The target is a dinitrogenase iron-molybdenum cofactor biosynthesis domain-containing protein, or possibly one domain of it. The site of interest is a mostly helical surface with adjoining loops, where charged and nonpolar side chains lie close together.

Target sequence: MKKKFAFLLMGAHYDPQQHSARFETEKQVTYIYTVKDPQEAYAKVAELKEAGVGAIELCGAFGEGMARRIIDMTEGKIAVGFVVHLPEQDEIFARFFQK

The binder is a 126-residue nanobody, which starts as: QVQLVETGGGLVQPGGSLRLSCTASGFTFDQIYLRWVRQAPGKGLEWLSGIIWRIGVATYADSVKGRFTISRDNAKNTLYLQMNSLQPDDTAVYFCAADVLKDNERLGRYEEYEYWGQGTQVTVSS

The predicted pose of the binder on its target:
């Protein structure tokens, strides 16, 4: 069976029905999913667990706390990573997200 | 002030049932994840079940799936854990925990705040 990998993006501006992608190679199926908020994120993780996803990467909106809860929910059986940035990039990211 | 209070623990015979309650106060329920965790004597914490409060979607550890049911009563701000077919190795202190997630809109990320109840003892013994 091919390996299944998912990358989750979180933001209130996403429409999960429209904003997604799927790539398939000889070795791997890759999913890009979006969710609006943490509760949708946890619901999506429950779906991914049942779908046999073996690794999940979480965008920078998640952080360590949510990653730890996702590790709990998957009982440590799914590889879970989350995106961080170097501390010296904090101001640039704050300006990017500032309204 | 955020508070979680567990009740419903006690002594039960093997094969028996108990229902635990966790009453929550002091936070809004917009972005909250509630879960049950237990600690058996001399062991670490074991995650059992969680519920996504807004939509009621429940998840379970494989070790308790089919025996334990998590549920909520929004009107009473109460989380439940129905435990059936209890065995001696289910003996533990059972904790309710809450993860309150706050959107840091300026930085485009969520920050998690974790709160715990004091726990309730469940003992399964003949």
């Amino acid at each position: 069976m091919k390996k299944k990998f998912a990358f989750l993006l979180m933001g209130a501006h996403y429409d999960p029905q429209q904003h997604s992608a799927r790539f398939e190679t000889e070795k791997q199926v890759t999913y890009i999913y979006t969710v609006k908020d943490p509760q949708e994120a946890y619901a999506k993780v429950a779906e991914l667990k049942e779908a046999g996803v073996g690794a999940i990467e979480l965008c920078g909106a998640f952080g360590e706390g949510m990653a730890r809860r996702i590790i709990d929910m998957t009982e440590g059986k799914i590889a879970v990573g989350f995106v961080v940035h170097l501390p010296e990039q904090d101001e640039i990211f704050a300006r990017f997200f500032q309204k | 002030q955020v508070q979680l209070v567990e009740t419903g623990g006690g002594l039960v015979q093997p094969g028996g049932s108990l229902r635990l309650s966790c009453t929550a106060s002091g936070f809004t329920f917009d972005q909250i994840y509630l879960r049950w965790v237990r600690q058996a004597p001399g062991k670490g914490l074991e995650w059992l079940s969680g519920i996504i409060w807004r939509i009621g979607v429940a998840t379970y550890a494989d070790s308790v799936k089919g025996r334990f049911t998590i549920s909520r009563d929004n009107a009473k701000n109460t989380l439940y854990l129905q435990m059936n077919s209890l065995q001696p190795d289910d003996t533990a202190v059972y904790f309710c925990a809450a993860d309150v997630l706050k959107d840091n809109e300026r930085l485009g990320r969520y920050e998690e705040y974790e709160y715990w109840g004091q726990g309730t003892q469940v003992t399964v013994s003949s």

Numbering runs sequentially along each chain and follows no antibody scheme. All structures and outcomes here are computed from models of the interface, not measured. Each variant is built on the best design so far, the incumbent, and compared with it. Mutations always refer to the binder.

G108W changes a CDR3 glycine that only grazes target Ala61 and Phe97. Predicted affinity for the target is maintained, and the incumbent stays. The tryptophan rests against target His85 and Phe97, but the added surface may merely offset the cost of fitting a bulky residue where a flexible glycine was.

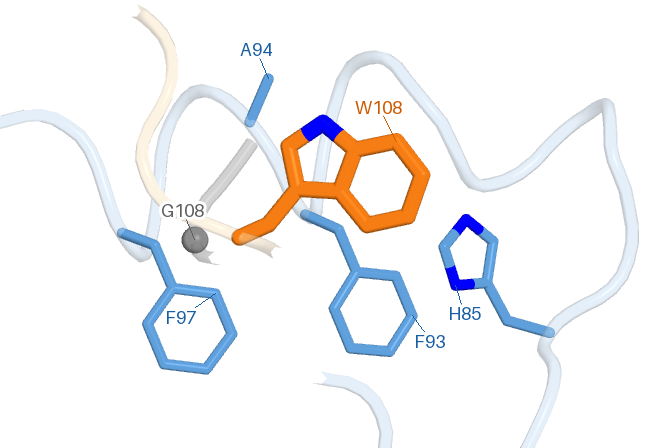
G108W near target His85 and Phe97, with the old side chain in gray, the new one in orange and target residues in blue. Dashes in these pictures mark polar contacts in a single prediction; a bond that most other predictions lack is treated as absent in the text.

Y110L replaces a CDR3 tyrosine that lies against target Met10 and Pro38 and shares a backbone hydrogen bond with target Ala61. When it is introduced, predicted binding is greatly weakened, and the mutation is dropped. The variant cannot be placed on the target with confidence, so its contacts are unknown. Leucine plausibly lacks the reach and flat surface that help an aromatic ring seat this loop.

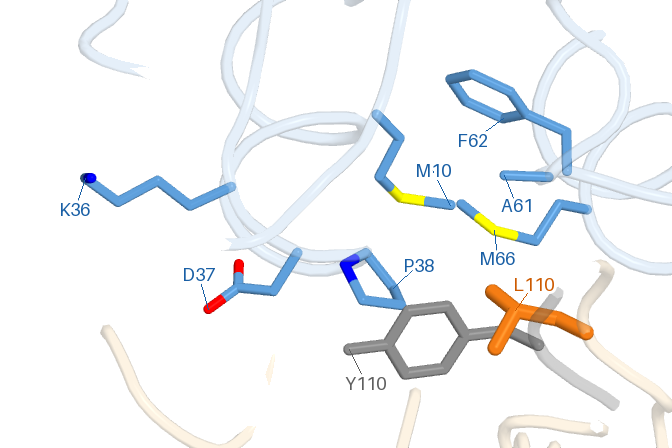
Y110L with surrounding target residues, including Met10, Pro38 and Ala61.

Y33F removes the hydroxyl from a CDR1 tyrosine that contacts target Tyr42, Arg69 and Met73. Following this mutation, the nanobody is predicted to bind about as strongly as before, so Tyr33 stays. Phenylalanine touches the same residues, suggesting that the ring does most of the work.

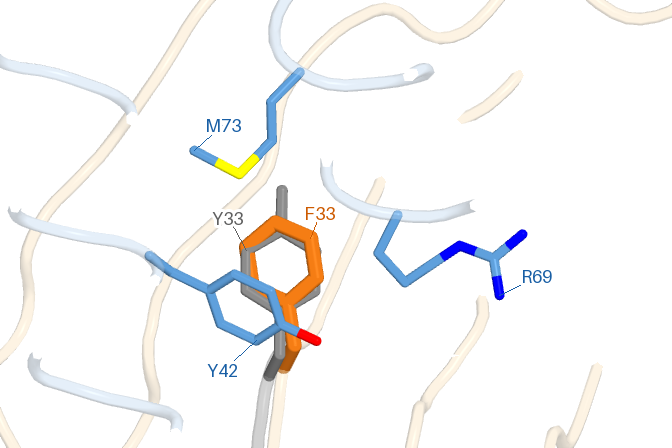
Y33F beside target Tyr42, Arg69 and Met73.

E112M replaces a CDR3 glutamate that touches target Gly65 and forms a salt bridge with target Arg69. The mutation is predicted to enhance affinity, and this variant becomes the incumbent. Methionine lies along target Gly65, Met66 and Arg69, while binder Arg106 gains contact with target Ala94. Nonpolar packing appears to be worth more here than the salt bridge, perhaps because binder Asp99 and Glu114 already pair with the same arginine.

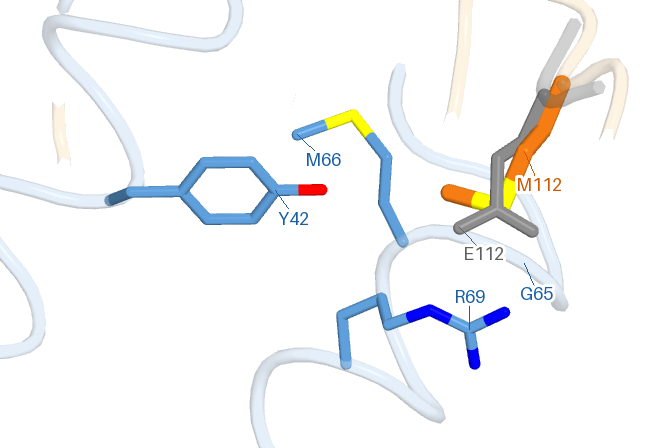
E112M with target Tyr42, Gly65, Met66 and Arg69.

I52T puts a smaller, polar residue in place of a CDR2 isoleucine that touches target Gln39, Tyr42 and Ala43. Computed affinity improves, and the mutation is carried forward. Threonine keeps the contacts with Gln39 and Tyr42 but gives up Ala43. Binder Gln31 now hydrogen-bonds to the backbone of target Gln39, and binder Ile55 meets that glutamine through packing and a backbone hydrogen bond. The smaller side chain may let its neighbors settle closer.

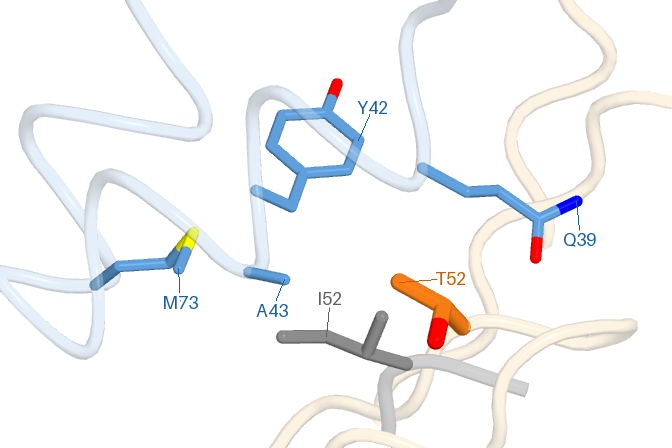
I52T among target Gln39, Tyr42, Ala43 and Met73.

R35G and E114D together alter two partners of target Arg69: Arg35 in CDR1 leans on it despite their like charges, and Glu114 in CDR3 forms a salt bridge with it. When both enter the incumbent, modelled binding is greatly weakened, and neither is kept. Neither new residue holds a steady target contact. The nanobody shifts, losing the hydrogen bonds from its Asp30 and Gln31 to target Gln39 and Asp37, and the contact of its Thr52 with target Tyr42. Lost support around Arg69 is a possible cause, though this variant cannot divide the blame.

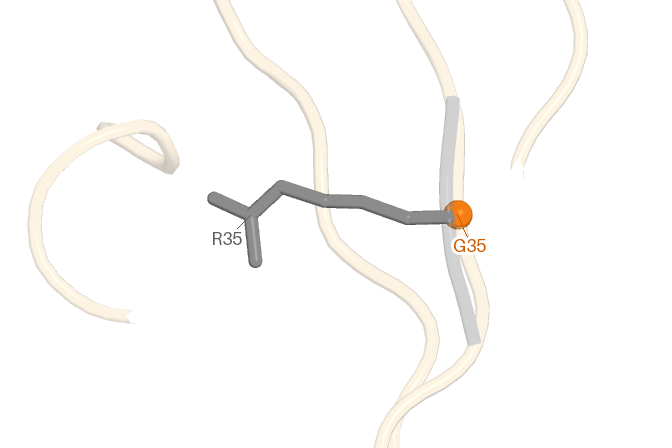
R35G, with the old binder laid onto the new pose and no target residue near enough to draw.

Q31N shortens a CDR1 glutamine that touches target Asp37 and Pro38 and hydrogen-bonds to target Asp37 and the Gln39 backbone. Afterward, the nanobody is expected to bind about as strongly as before, and Gln31 is retained. Asparagine only brushes these residues. The lost hydrogen bonds may be worth little, as often happens when water can take over from a polar partner.

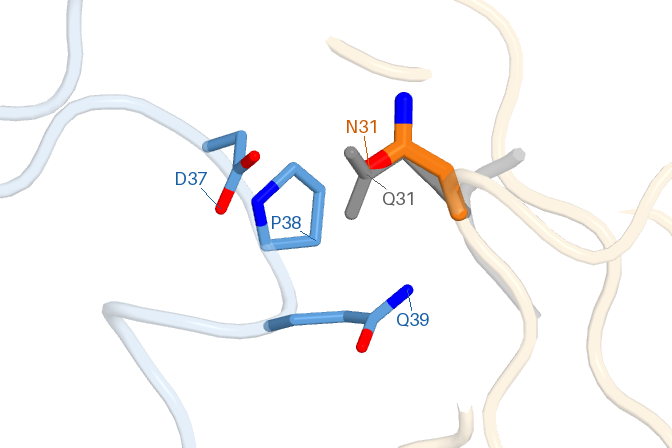
Q31N next to target Asp37, Pro38 and Gln39.

Q31N is next paired with M112L, changing both that glutamine and the methionine lying along target Gly65, Met66 and Arg69. The pair is predicted to be affinity-neutral and is not adopted. Asn31 again makes only glancing contact, while Leu112 reaches target Gly65 and Arg69 but not Met66. Since Q31N alone changes little, leucine seems an adequate nonpolar substitute for methionine.

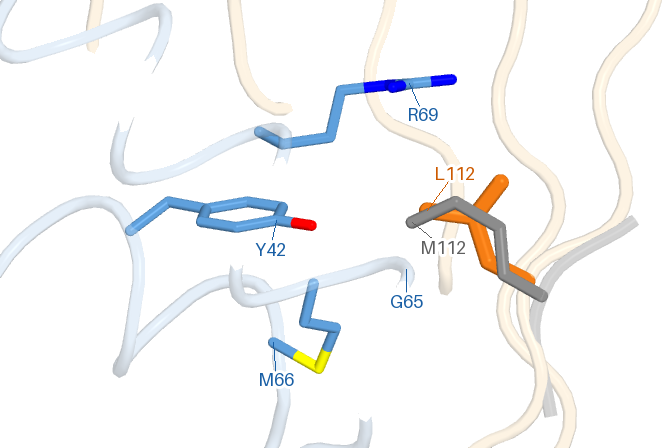
M112L with target Tyr42, Gly65, Met66 and Arg69.

T59I changes a CDR2 threonine that just reaches target Ala46 and Met73. Modelled affinity is maintained, leaving the incumbent in place. Isoleucine makes fuller contact with both, and binder Trp53 gains a backbone hydrogen bond to target Gln39. The contacts do not explain why no benefit follows.

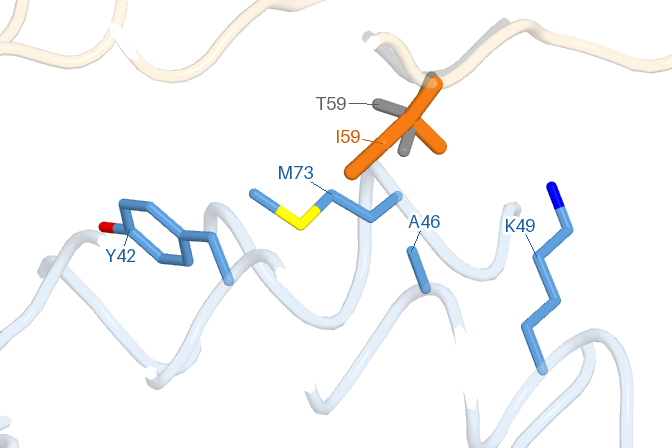
T59I near target Tyr42, Ala46, Lys49 and Met73.

D103L and Y110W both fall in CDR3, where Asp103 has no stable target contact and Tyr110 meets target Met10, Pro38 and the Ala61 backbone. When they are introduced, predicted binding improves, and both pass into the new incumbent. Leu103 also lacks a steady partner. Trp110 preserves the tyrosine's contacts and adds packing against target Ala61, while binder Arg109 moves from that alanine to target Gly63. A larger ring filling the site better would fit the poor result with leucine at 110, but neither mutation is tested alone.

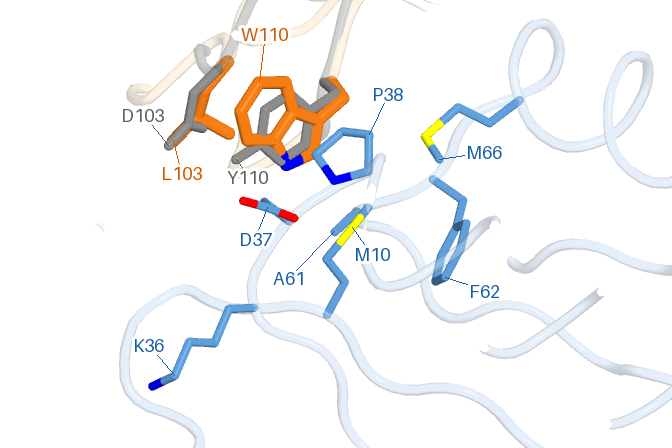
Y110W and D103L, with target residues including Met10, Pro38 and Ala61.

R35Y removes the positive charge from the binder position that leans on target Arg69. Following this mutation, the nanobody is predicted to bind about as well as before, and Arg35 stays. Tyrosine both touches Arg69 and hydrogen-bonds to it, but binder Asp99 and Met112 lose their packing against it. Those losses may cancel any relief from charge repulsion.

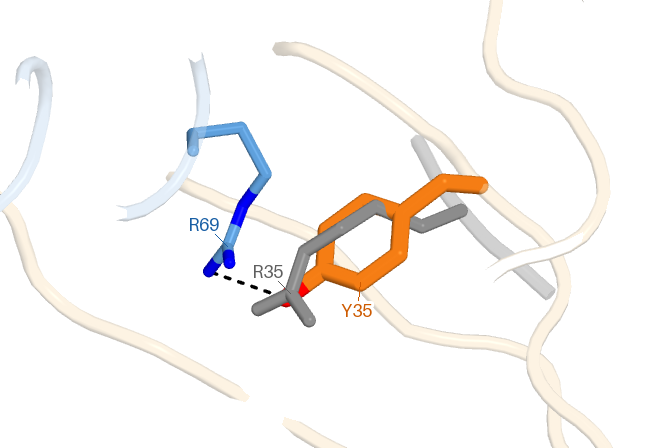
R35Y beside target Arg69.

R35N puts a small amide in place of the same binder arginine, next to target Arg69. The prediction is affinity-neutral, so the incumbent stands. Asparagine also touches and hydrogen-bonds to Arg69, while binder Asp99 and Met112 again lose packing. Arginine, tyrosine and asparagine fare alike, which suggests that reaching Arg69 from this position matters more than charge.

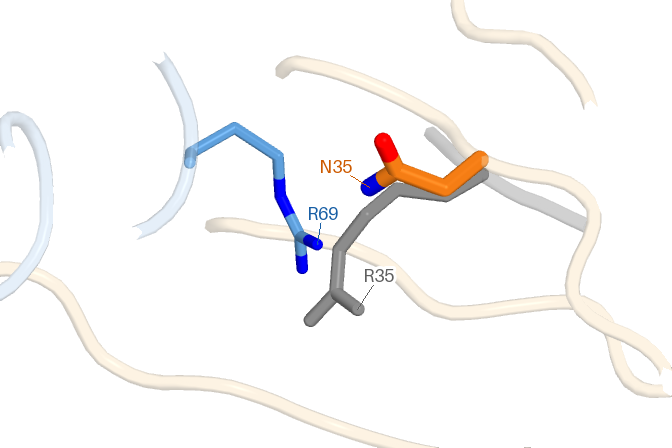
R35N beside target Arg69.

L107F and M112E change a CDR3 leucine that touches target Asp90 and the methionine that spans target Gly65, Met66 and Arg69. Predicted affinity worsens, and the pair is discarded. Phe107 still contacts Asp90, while Glu112 regains the salt bridge to Arg69 and loses Met66. The glutamate is the likelier cause, given the earlier gain from E112M alone, although a contribution from Phe107 cannot be excluded.

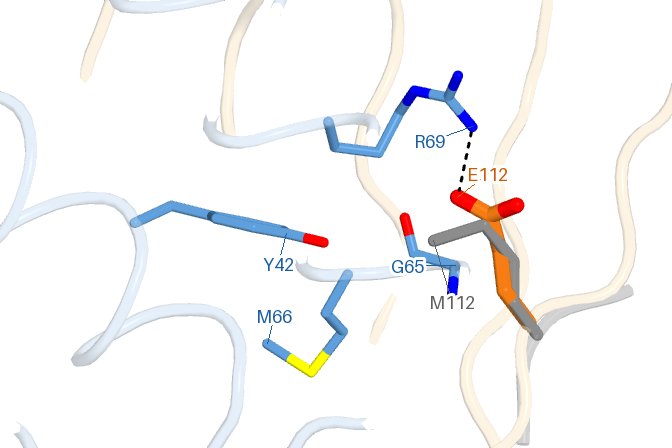
M112E with target Tyr42, Gly65, Met66 and Arg69.

R106K and G108T come together in CDR3. Arg106 forms a salt bridge with target Glu91 and touches target Ala94, while Gly108 skims target Gly60, Ala61 and Phe97. With both in place, computed binding is essentially unchanged, and neither is kept. Lys106 retains Ala94 but loses the salt bridge, and Thr108 settles against target Phe93, Ala94 and Phe97. A gain and a loss may cancel, or both may be small.

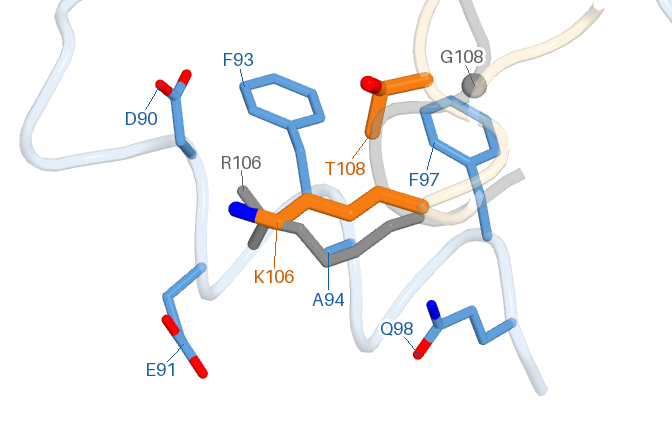
R106K and G108T near target Glu91, Phe93, Ala94 and Phe97.

W53I replaces a CDR2 tryptophan that has only marginal contact with target Gln39. The resulting nanobody is expected to bind about as strongly as the incumbent, which stays. Isoleucine scarcely reaches Gln39 either, so this side chain probably contributes little to the interface.

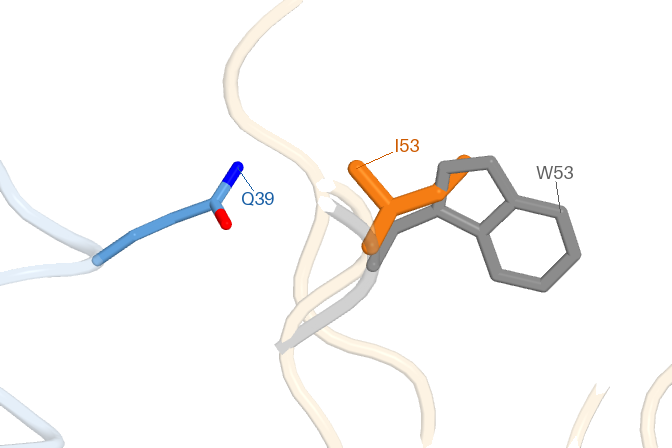
W53I near target Gln39.

D99I replaces a CDR3 aspartate that sits against target Arg69 and forms a salt bridge with it. The mutation is predicted to reduce affinity and is rejected. Isoleucine still touches Arg69 but cannot pair with its charge. Binder Tyr33 and Arg35 lose their packing on that arginine, and new contacts, including a salt bridge from Arg35 to target Asp72, do not make up the difference. The aspartate may hold Arg69 in position for its other partners.

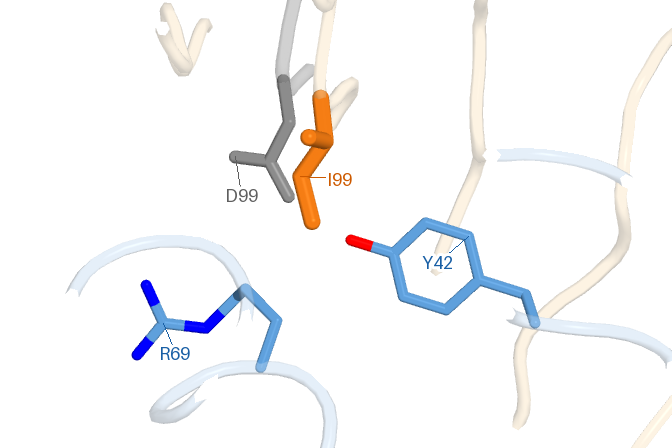
D99I with target Tyr42 and Arg69.

E114D, on its own, shortens the CDR3 glutamate that forms a salt bridge with target Arg69. Predicted affinity is maintained, and Glu114 remains. Aspartate hardly reaches the arginine, so this bridge appears dispensable. That points to R35G, alone or in combination, as the source of the earlier large loss, although the incumbent has changed since then.

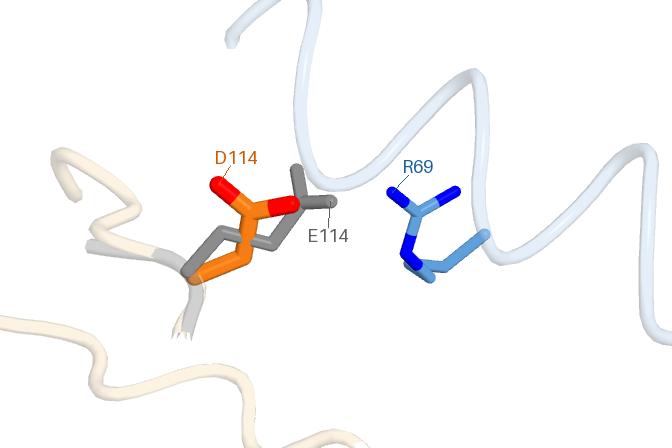
E114D near target Arg69.

The best design overall carries I52T, D103L, Y110W and E112M. It is predicted to bind far better than the start, and its interface is modelled with confidence.

Its sequence is: QVQLVETGGGLVQPGGSLRLSCTASGFTFDQIYLRWVRQAPGKGLEWLSGITWRIGVATYADSVKGRFTISRDNAKNTLYLQMNSLQPDDTAVYFCAADVLKLNERLGRWEMYEYWGQGTQVTVSS

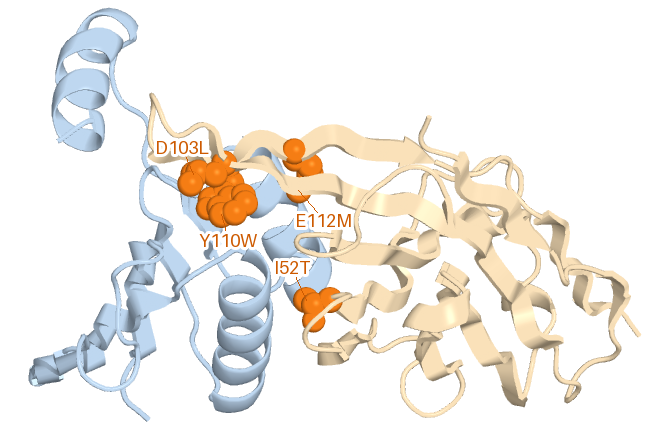
The whole final complex, with the target in pale blue, the binder in pale orange and the side chains that differ from the start as orange spheres.

Against this target, the predictions favor a large aromatic residue at binder position 110, covering target Met10 and Pro38 while its backbone bonds to target Ala61. Around target Arg69 they favor a division of labor among binder positions: aspartate at 99 to pair with the charge, an aromatic ring at 33, methionine or leucine at 112 to lie along the helix, and a side chain at 35 able to reach the arginine. Near target Gln39, they prefer threonine to isoleucine at binder position 52, with neighboring backbone groups supplying hydrogen bonds. Binder Trp47, Arg54, Asp62 and Leu101 also contribute modelled contacts, though no variant tests them.

The predictions argue against leucine at binder position 110, isoleucine at 99, glutamate at 112 and probably glycine at 35. Extra bulk at 59 or 108 adds contacts without a computed gain, so a new contact is a poor guide until the whole interface has been compared.